Nanobody variants against a putative methylated-DNA-[protein]-cysteine S-methyltransferase

The target was a putative methylated-DNA-[protein]-cysteine S-methyltransferase from the Terrabacteria group, and the sequence used may represent one domain of it. The site consisted of a loop running into a short helical stretch, together with one face of a nearby helix and the loop leading into it.

Target sequence: MTQSGSTSAPSTSLYQRFYEVVRRIPPGRVATYGQVARVAGYPGYARQVGYALFRLQGQNTDIPWQRVINAQGRISYSPFRLGYDDLQKALLQAEGIHFDAEGQVDLQQFGWDPGEA

Starting binder, a 119-residue nanobody (VHH): QLQLQESGPGLVKPSETLSLTCTVSGGSINNRDYSSGWIRQPPGKGLEWIGHIYYTGTTSYEPSLENRVTISVDTSKNQFSLKLSSVTAADTAVYYCARIDLKRYNYHRGQGTLVTVSS

Predicted complex (target, then binder):
Amino acid sequence: MTQSGSTSAPSTSLYQRFYEVVRRIPPGRVATYGQVARVAGYPGYARQVGYALFRLQGQNTDIPWQRVINAQGRISYSPFRLGYDDLQKALLQAEGIHFDAEGQVDLQQFGWDPGEA
Amino acid sequence: QLQLQESGPGLVKPSETLSLTCTVSGGSINNRDYSSGWIRQPPGKGLEWIGHIYYTGTTSYEPSLENRVTISVDTSKNQFSLKLSSVTAADTAVYYCARIDLKRYNYHRGQGTLVTVSS
């Protein structure tokens, strides 16, 4: 008795679920990596959200990856993003997001409430 | 096809003002879907964003440069410019002009121009 194991590669299906959540974040709002993971049904998968968004680096896309920041309200700077950390800040500022002198966004003011739909 | 071309002096003396112009072709600078900005890369270092100006005229500058930098637009010439005052050797870098695509969440930059600050 053979059973067809139709397990797709988790990263492909998983990343698409994260992208669907990120598409829901409106301009001028931000979500944390953990929030995206939880809304997608994968609590504890914040790092995988980061990997999914990193794959968009250098590509034209309609996925608003810039709207996802860390739980401290900061952009997660990394040498591997090759200048896209600064692009993220510029894109968010164009949407009206304010960064304080320490580089933090007020998540009470700018945080996404997915129940607002 | 969008093209960006930097122009300006390659050598600037300390304490003087670095002045660069970016000429845009293949698209209008007066476009709400883009902002215009400047990036630099000091020798042996990563890219650092200097600042940008939106179609509304609102500017956003890197805080450490804010008191020395001005970015402006001349829509009649389809150009935008950078002025960085009171330069020192630390301002030696390759300077790139850039157009940020606010709908595609990416940017386009020119070839870059080396500006050396030296006596």
């Amino acid at each position: 008795m053979t059973q067809s194991g139709s397990t797709s590669a988790p990263s492909t299906s998983l990343y698409q679920r994260f992208y669907e959540v990120v598409r829901r974040i409106p301009p001028g709002r931000v979500a944390t990596y953990g929030q995206v993971a939880r809304v997608a049904g994968y609590p504890g998968y914040a790092r995988q959200v980061g990997y999914a968004l990193f794959r968009l680096q250098g590509q034209n896309t309609d996925i608003p990856w810039q709207r996802v920041i860390n739980a401290q309200g900061r952009i997660s700077y990394s040498p591997f993003r090759l200048g896209y950390d600064d692009l993220q800040k510029a894109l968010l500022q164009a949407e009206g997001i304010h960064f304080d002198a320490e580089g933090q966004v007020d998540l009470q003011q700018f945080g996404w409430d997915p129940g607002e739909a | 096809q969008l093209q960006l071309q930097e122009s300006g002096p390659g050598l600037v003396k300390p304490s003087e003002t670095l002045s660069l112009t970016c000429t845009v072709s293949g698209g209008s600078i007066n476009n709400r879907d883009y902002s215009s900005g400047w990036i630099r890369q000091p020798p042996g270092k990563g890219l650092e964003w200097i600042g940008h100006i939106y179609y509304t005229g609102t500017t956003s500058y890197e805080p450490s440069l804010e008191n020395r930098v001005t970015i402006s637009v001349d829509t009649s010439k389809n150009q935008f410019s950078l002025k960085l005052s009171s330069v020192t050797a630390a301002d030696t870098a390759v300077y790139y002009c850039a157009r940020i695509d606010l709908k595609r969440y990416n940017y386009h930059r020119g070839q870059g121009t080396l500006v050396t600050v030296s006596s």

Numbering is sequential along each chain and follows no antibody scheme. On the target, the first part of the site ran from G58 to R67, and the second lay between L82 and A94. Every structure and every change in binding described here was predicted by computation, and none was measured. Each round was built on and compared with the incumbent, the best design so far, and its mutations were carried forward only if the variant took that place.

Round 1 introduced S60→Y/R104→S. Binder S60, in CDR2, had hydrogen-bonded to target Q93, while R104, in CDR3, had rested against target N60 and shared a backbone hydrogen bond with target T61. Predicted binding was much weaker, and the variant could not be placed reliably on the target. Either the added bulk at 60 or the shortened side chain at 104 could have been responsible.

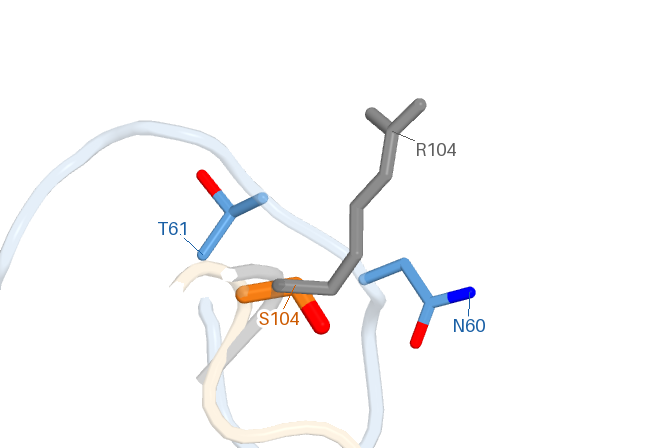
R104→S is laid onto the incumbent's pose beside target N60 and T61, with the old side chain gray, the new one orange and target residues blue. Throughout, dashed lines are the polar contacts of just the one model drawn; the text follows the consensus of the predictions, so the two can differ.

Round 2 combined R104→L/Y105→A. Next to R104 and its contacts with target N60 and T61, binder Y105 had lain along target T61 through Q66, its backbone hydrogen-bonded to W65. The modelled interaction got weaker, with no dependable pose. Alanine would give up most of the tyrosine's packing surface, though that effect could not be separated from the loss of the arginine.

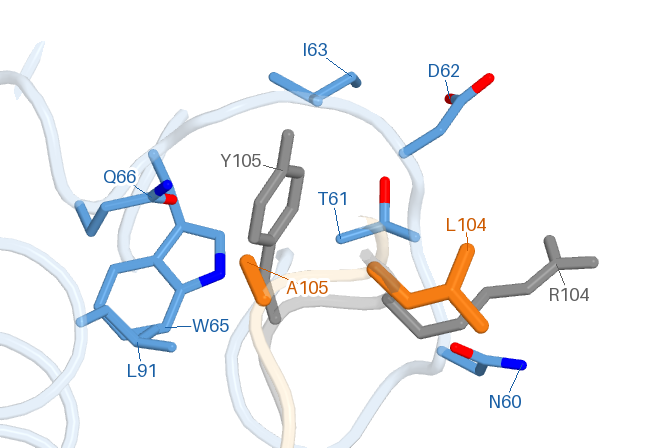
R104→L/Y105→A is shown with target N60 through I63, W65, Q66 and L91.

In round 3, Y105→F/N106→D altered the same tyrosine and its CDR3 neighbor N106, which had hydrogen-bonded to target N60 and Y84. The pair gave far weaker predicted binding and left the pose uncertain. Both mutations roughly preserved shape, which suggested that polar chemistry mattered: one removed a hydroxyl, and the other traded a hydrogen-bond donor for a negative charge.

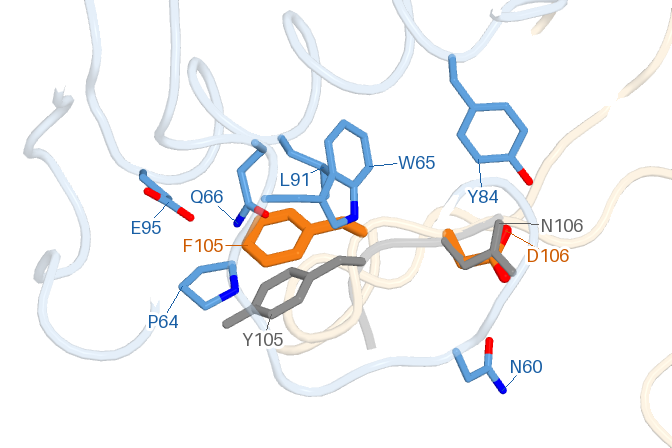
Y105→F/N106→D is laid onto the incumbent's pose near target N60, P64, W65, Q66 and Y84.

Round 4 made Y105→I alone, replacing the ring that ran along target T61 through Q66. The modelled interaction became much weaker. No trustworthy complex emerged, but a short, branched, nonpolar side chain was probably a poor match for an extended stretch lined with polar groups.

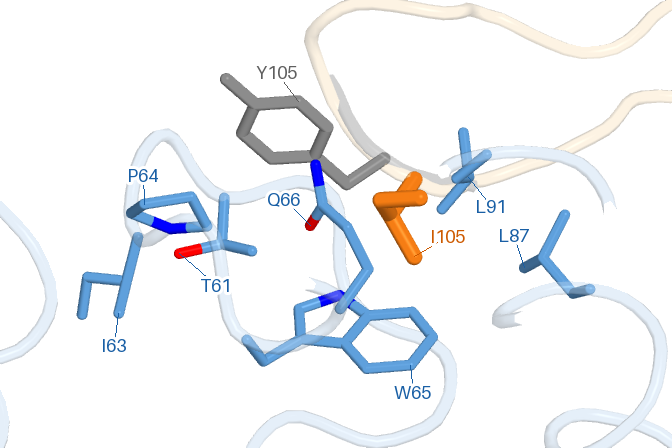
Y105→I is overlaid on the incumbent's pose among target T61, I63 through Q66, L87 and L91.

Round 5 tried I100→L at a CDR3 residue that had touched target L87 and L91. Predicted binding was essentially unchanged, so isoleucine stayed. The leucine kept the contact with L87 but not L91, suggesting that this hydrophobic patch tolerated some variation in shape.

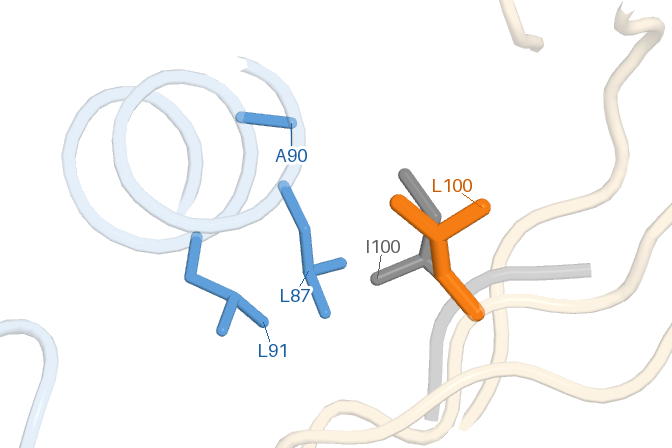
I100→L is shown against target L87, A90 and L91.

In round 6, N106→T replaced the amide that had hydrogen-bonded to target N60 and Y84. Weaker predicted binding followed, and the nanobody's placement was unresolved. Threonine can also form hydrogen bonds, but its hydroxyl sits closer to the backbone and may not have reached the same partners.

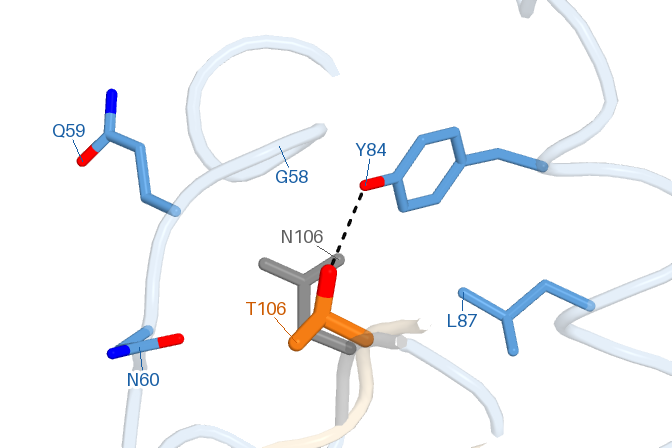
N106→T is shown with target G58, Q59, N60, Y84 and L87.

Round 7 changed the same link to target N60 and Y84 with N106→P. The modelled interaction weakened sharply, and no credible pose was found. Proline has no side-chain hydrogen-bonding group and restricts the backbone, so it may have both removed the bonds and distorted CDR3.

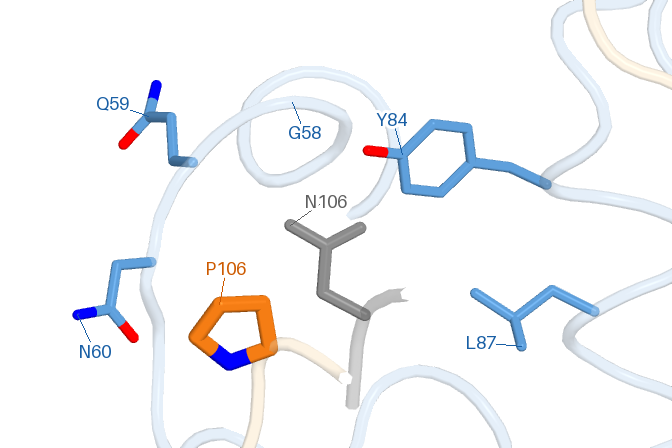
N106→P appears beside target G58 through N60, Y84 and L87.

Round 8 tested N106→S, again at the asparagine bridging target N60 and Y84. Predicted binding came out weaker, without a reliable structure to inspect. Because unbranched serine fared like threonine, the missing amide was a likelier explanation than crowding by threonine's methyl group.

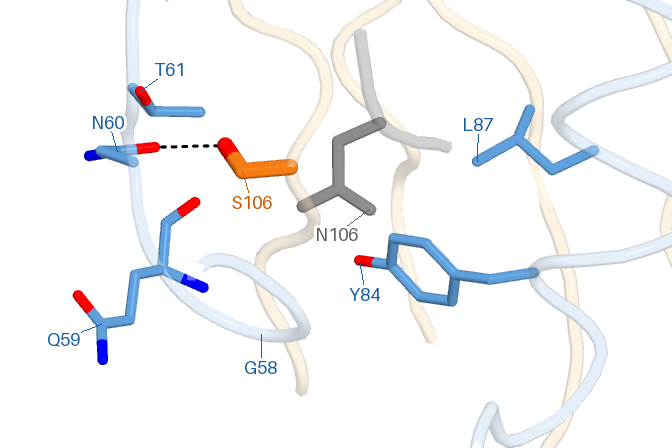
N106→S is drawn with target G58 through T61, Y84 and L87.

Round 9 paired Y54→N/Y105→Q. Binder Y54, in CDR2, had leaned on target A94 and hydrogen-bonded to its backbone, while Y105 had covered target T61 through Q66. The modelled interaction held about level, and the starting design remained the incumbent. N54 made no lasting target contact, and Q105 touched target W65, Q66 and L91. Glutamine's reach and polar tip may have made it a workable substitute, although opposing effects of the two mutations could not be excluded.

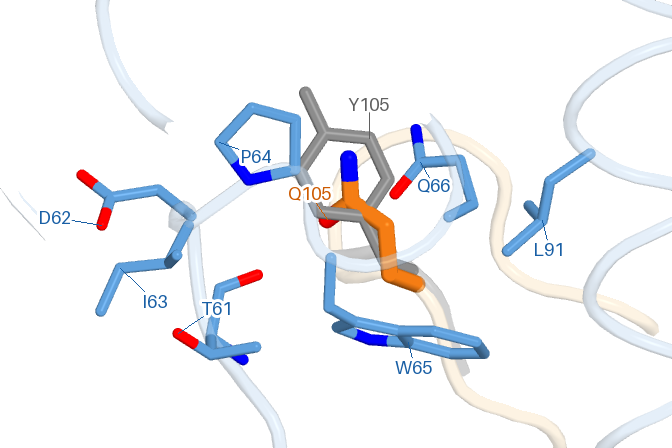
Y105→Q is shown along target T61 through Q66 and L91.

Round 10 made Y54→L/S60→N in CDR2, where the old residues had hydrogen-bonded to the backbone of target A94 and to target Q93, respectively. Predicted binding was stronger, and the variant became the incumbent. L54 still sat against A94, while binder N60 packed against Q93 and hydrogen-bonded to its backbone. Elsewhere, binder framework residue W49 gained a hydrogen bond to target Q93, binder E62 formed a salt bridge with target K89, and binder N106 met target G58. A closer fit around Q93 was a plausible cause, but neither mutation was tested alone.

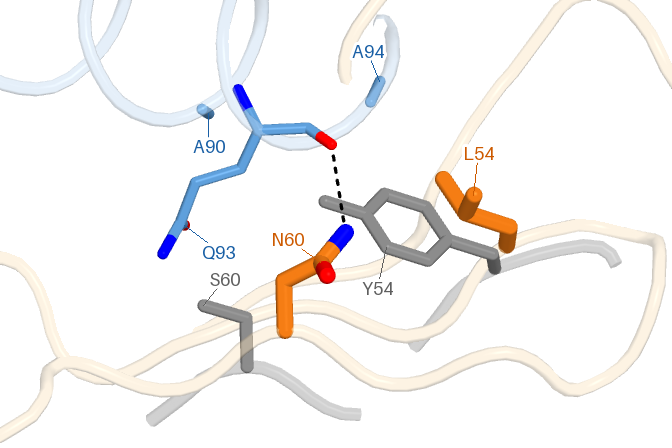
Y54→L/S60→N is shown facing target A90, Q93 and A94.

Round 11 applied Y105→M to this incumbent, in which the tyrosine touched target T61 through Q66 as well as L91. The modelled interaction got much weaker, and the complex could not be predicted with confidence. Methionine is long and flexible but lacks a polar end, so reach alone appeared insufficient here.

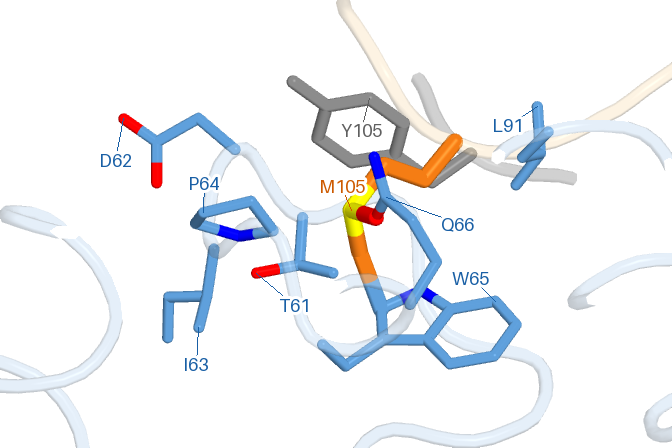
Y105→M is drawn beside target T61 through Q66 and L91.

In round 12, L102→V changed a CDR3 leucine that had rested on target A94. Predicted binding proved far weaker, with no settled pose. Valine is a carbon shorter and branches next to the backbone, so it may have failed to reach the small alanine or shifted the loop.

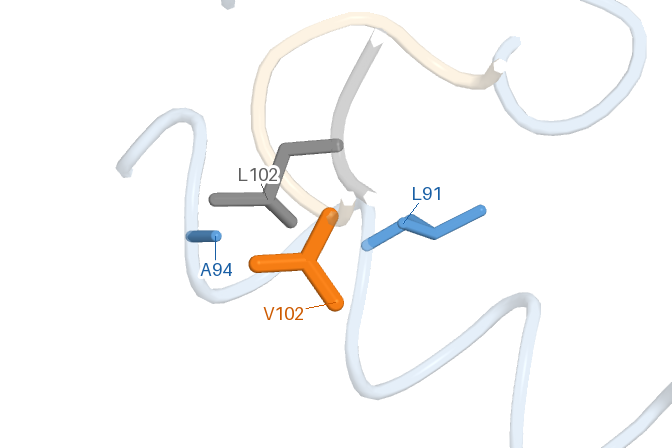
L102→V is shown near target L91 and A94.

Round 13 put Y105→W at the position lying against target T61 through Q66 and L91. The result was a much weaker modelled interaction and an unreliable placement. The rigid double ring was perhaps too wide for the space, and aromatic character was apparently not enough.

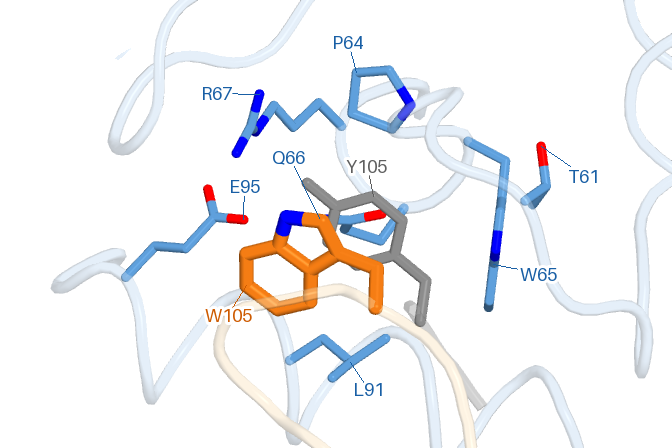
Y105→W appears among target T61, P64 through R67, L91 and E95.

Round 14 put Y105→R against that same stretch of target T61 through Q66 and L91. The modelled interaction got stronger, and the arginine joined L54 and N60 in the incumbent. R105 retained the tyrosine's packing partners and added hydrogen bonds to target Q66 and the backbone of target T61. Binder P63 picked up a contact with target A101, while N106 lost its contact with target G58. A slender chain ending in hydrogen-bond donors probably suited this polar surface well enough to offset the like charge of nearby target R67.

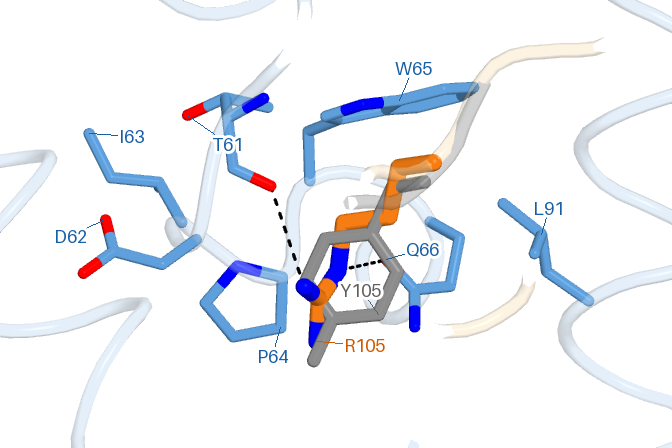
Y105→R is shown along target T61 through Q66 and L91.

Round 15 repeated N106→T in the new background, where the asparagine hydrogen-bonded to target N60. Predicted binding was again weaker. T106 only grazed target Q59, N60 and L87. Binder I100 also lost contact with target L87, and R105 no longer packed against target T61 and Q66, suggesting that the asparagine helped hold the surrounding CDR3 in place.

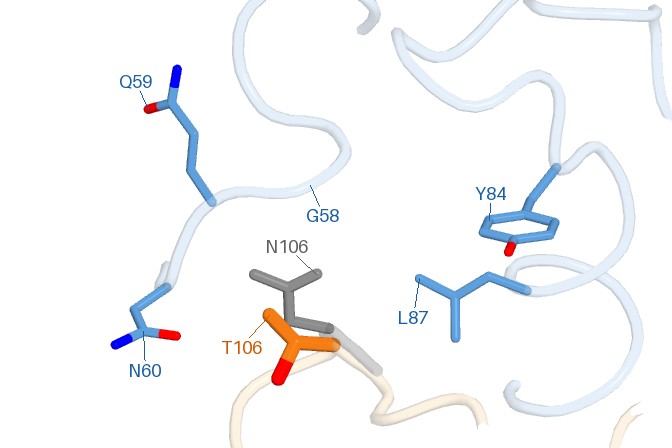
N106→T is drawn next to target G58, Q59, N60, Y84 and L87.

Round 16 made N60→F in the binder, whose asparagine by then touched target Q93 without a hydrogen bond. This strengthened predicted binding, and the incumbent now carried L54, F60 and R105. F60 lay against Q93, and binder H52 gained a hydrogen bond to that glutamine. Binder W49 gave up its own bond to Q93 and its contacts with target K89 and A90. The ring may have offered Q93 a broader surface while H52 served as its polar partner. Since an aromatic ring fitted here, bulk at 60 became a less convincing explanation for round 1, though the background differed.

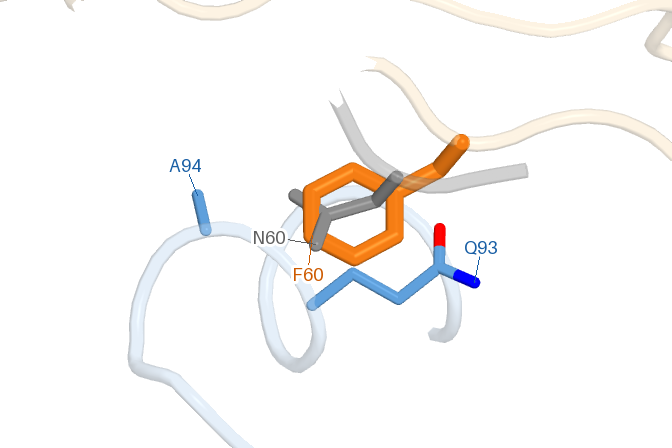
Binder mutation N60→F is shown with target Q93 and A94.

Round 17 combined F60→L/L102→F, at residues that had touched target Q93 and A94, respectively. The modelled interaction was far weaker. L60 still met Q93, F102 reached target L91 and A94, and I100 gained a contact with target L87. However, the bond from H52 to Q93 disappeared, as did the packing of L54 against A94 and of R105 against target Q66. A larger residue at 102 may have displaced its neighbors, or a smaller one at 60 may have supported Q93 less well.

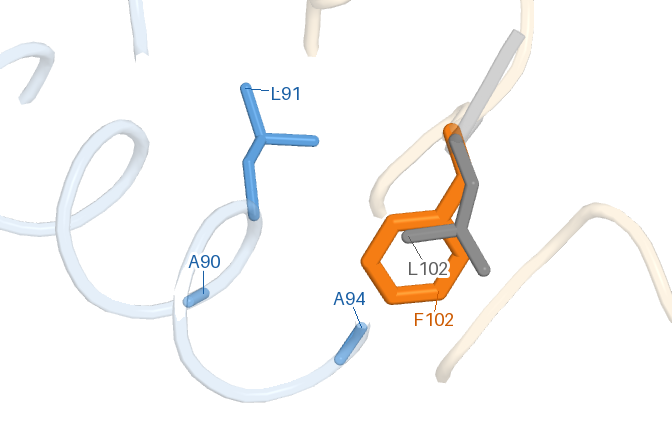
L102→F is shown beside target A90, L91 and A94.

Round 18 tried Y107→F at a CDR3 tyrosine that had sat against target Y84 and L87. Predicted binding stayed about the same, and the incumbent was retained. F107 kept both contacts, and I100 gained one with target L87. The ring seemed to do the work here, with little contribution from the hydroxyl.

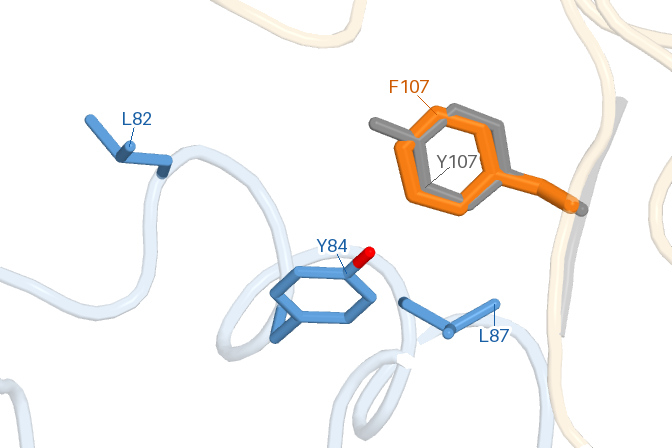
Y107→F is drawn with target L82, Y84 and L87.

The best design overall was the round 16 variant, which differed from the start by Y54→L/S60→F/Y105→R. Its predicted binding was much stronger than that of the starting design, and its interface was modelled with confidence.

Final sequence: QLQLQESGPGLVKPSETLSLTCTVSGGSINNRDYSSGWIRQPPGKGLEWIGHILYTGTTFYEPSLENRVTISVDTSKNQFSLKLSSVTAADTAVYYCARIDLKRRNYHRGQGTLVTVSS

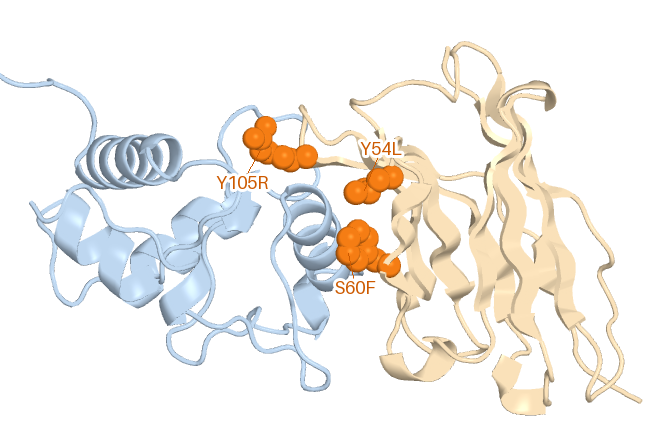
The whole final complex is shown with the target pale blue, the binder pale orange and the side chains that differ from the start as orange spheres.

Along the target's loop and short helical stretch, the predictions favored a CDR3 that combined packing with well-placed polar groups. Binder position 105 did best with arginine, which spanned target T61 through Q66 and hydrogen-bonded at both ends. Tyrosine was serviceable, as was glutamine in a paired mutation, whereas isoleucine, methionine and tryptophan were residues to avoid. Position 106 favored asparagine, bonded to target N60 and Y84, over serine, threonine and especially proline. Binder R104 touched target N60 and paired its backbone with target T61; it was only changed in double mutants, both with weaker predicted binding.

Along the target's other helix, the predictions favored mostly hydrophobic side chains of the appropriate size. These were phenylalanine at binder 60 against target Q93, leucines at 54 and 102 against target A94, and an aromatic ring at 107 against target Y84 and L87. Binder H52 supplied a hydrogen bond to Q93, and W49 rested on target D86 and L87. Conservative swaps at 100 and 107 were tolerated, but the predictions argued for keeping leucine at 102, where valine alone, and phenylalanine together with F60→L, gave a much weaker modelled interaction.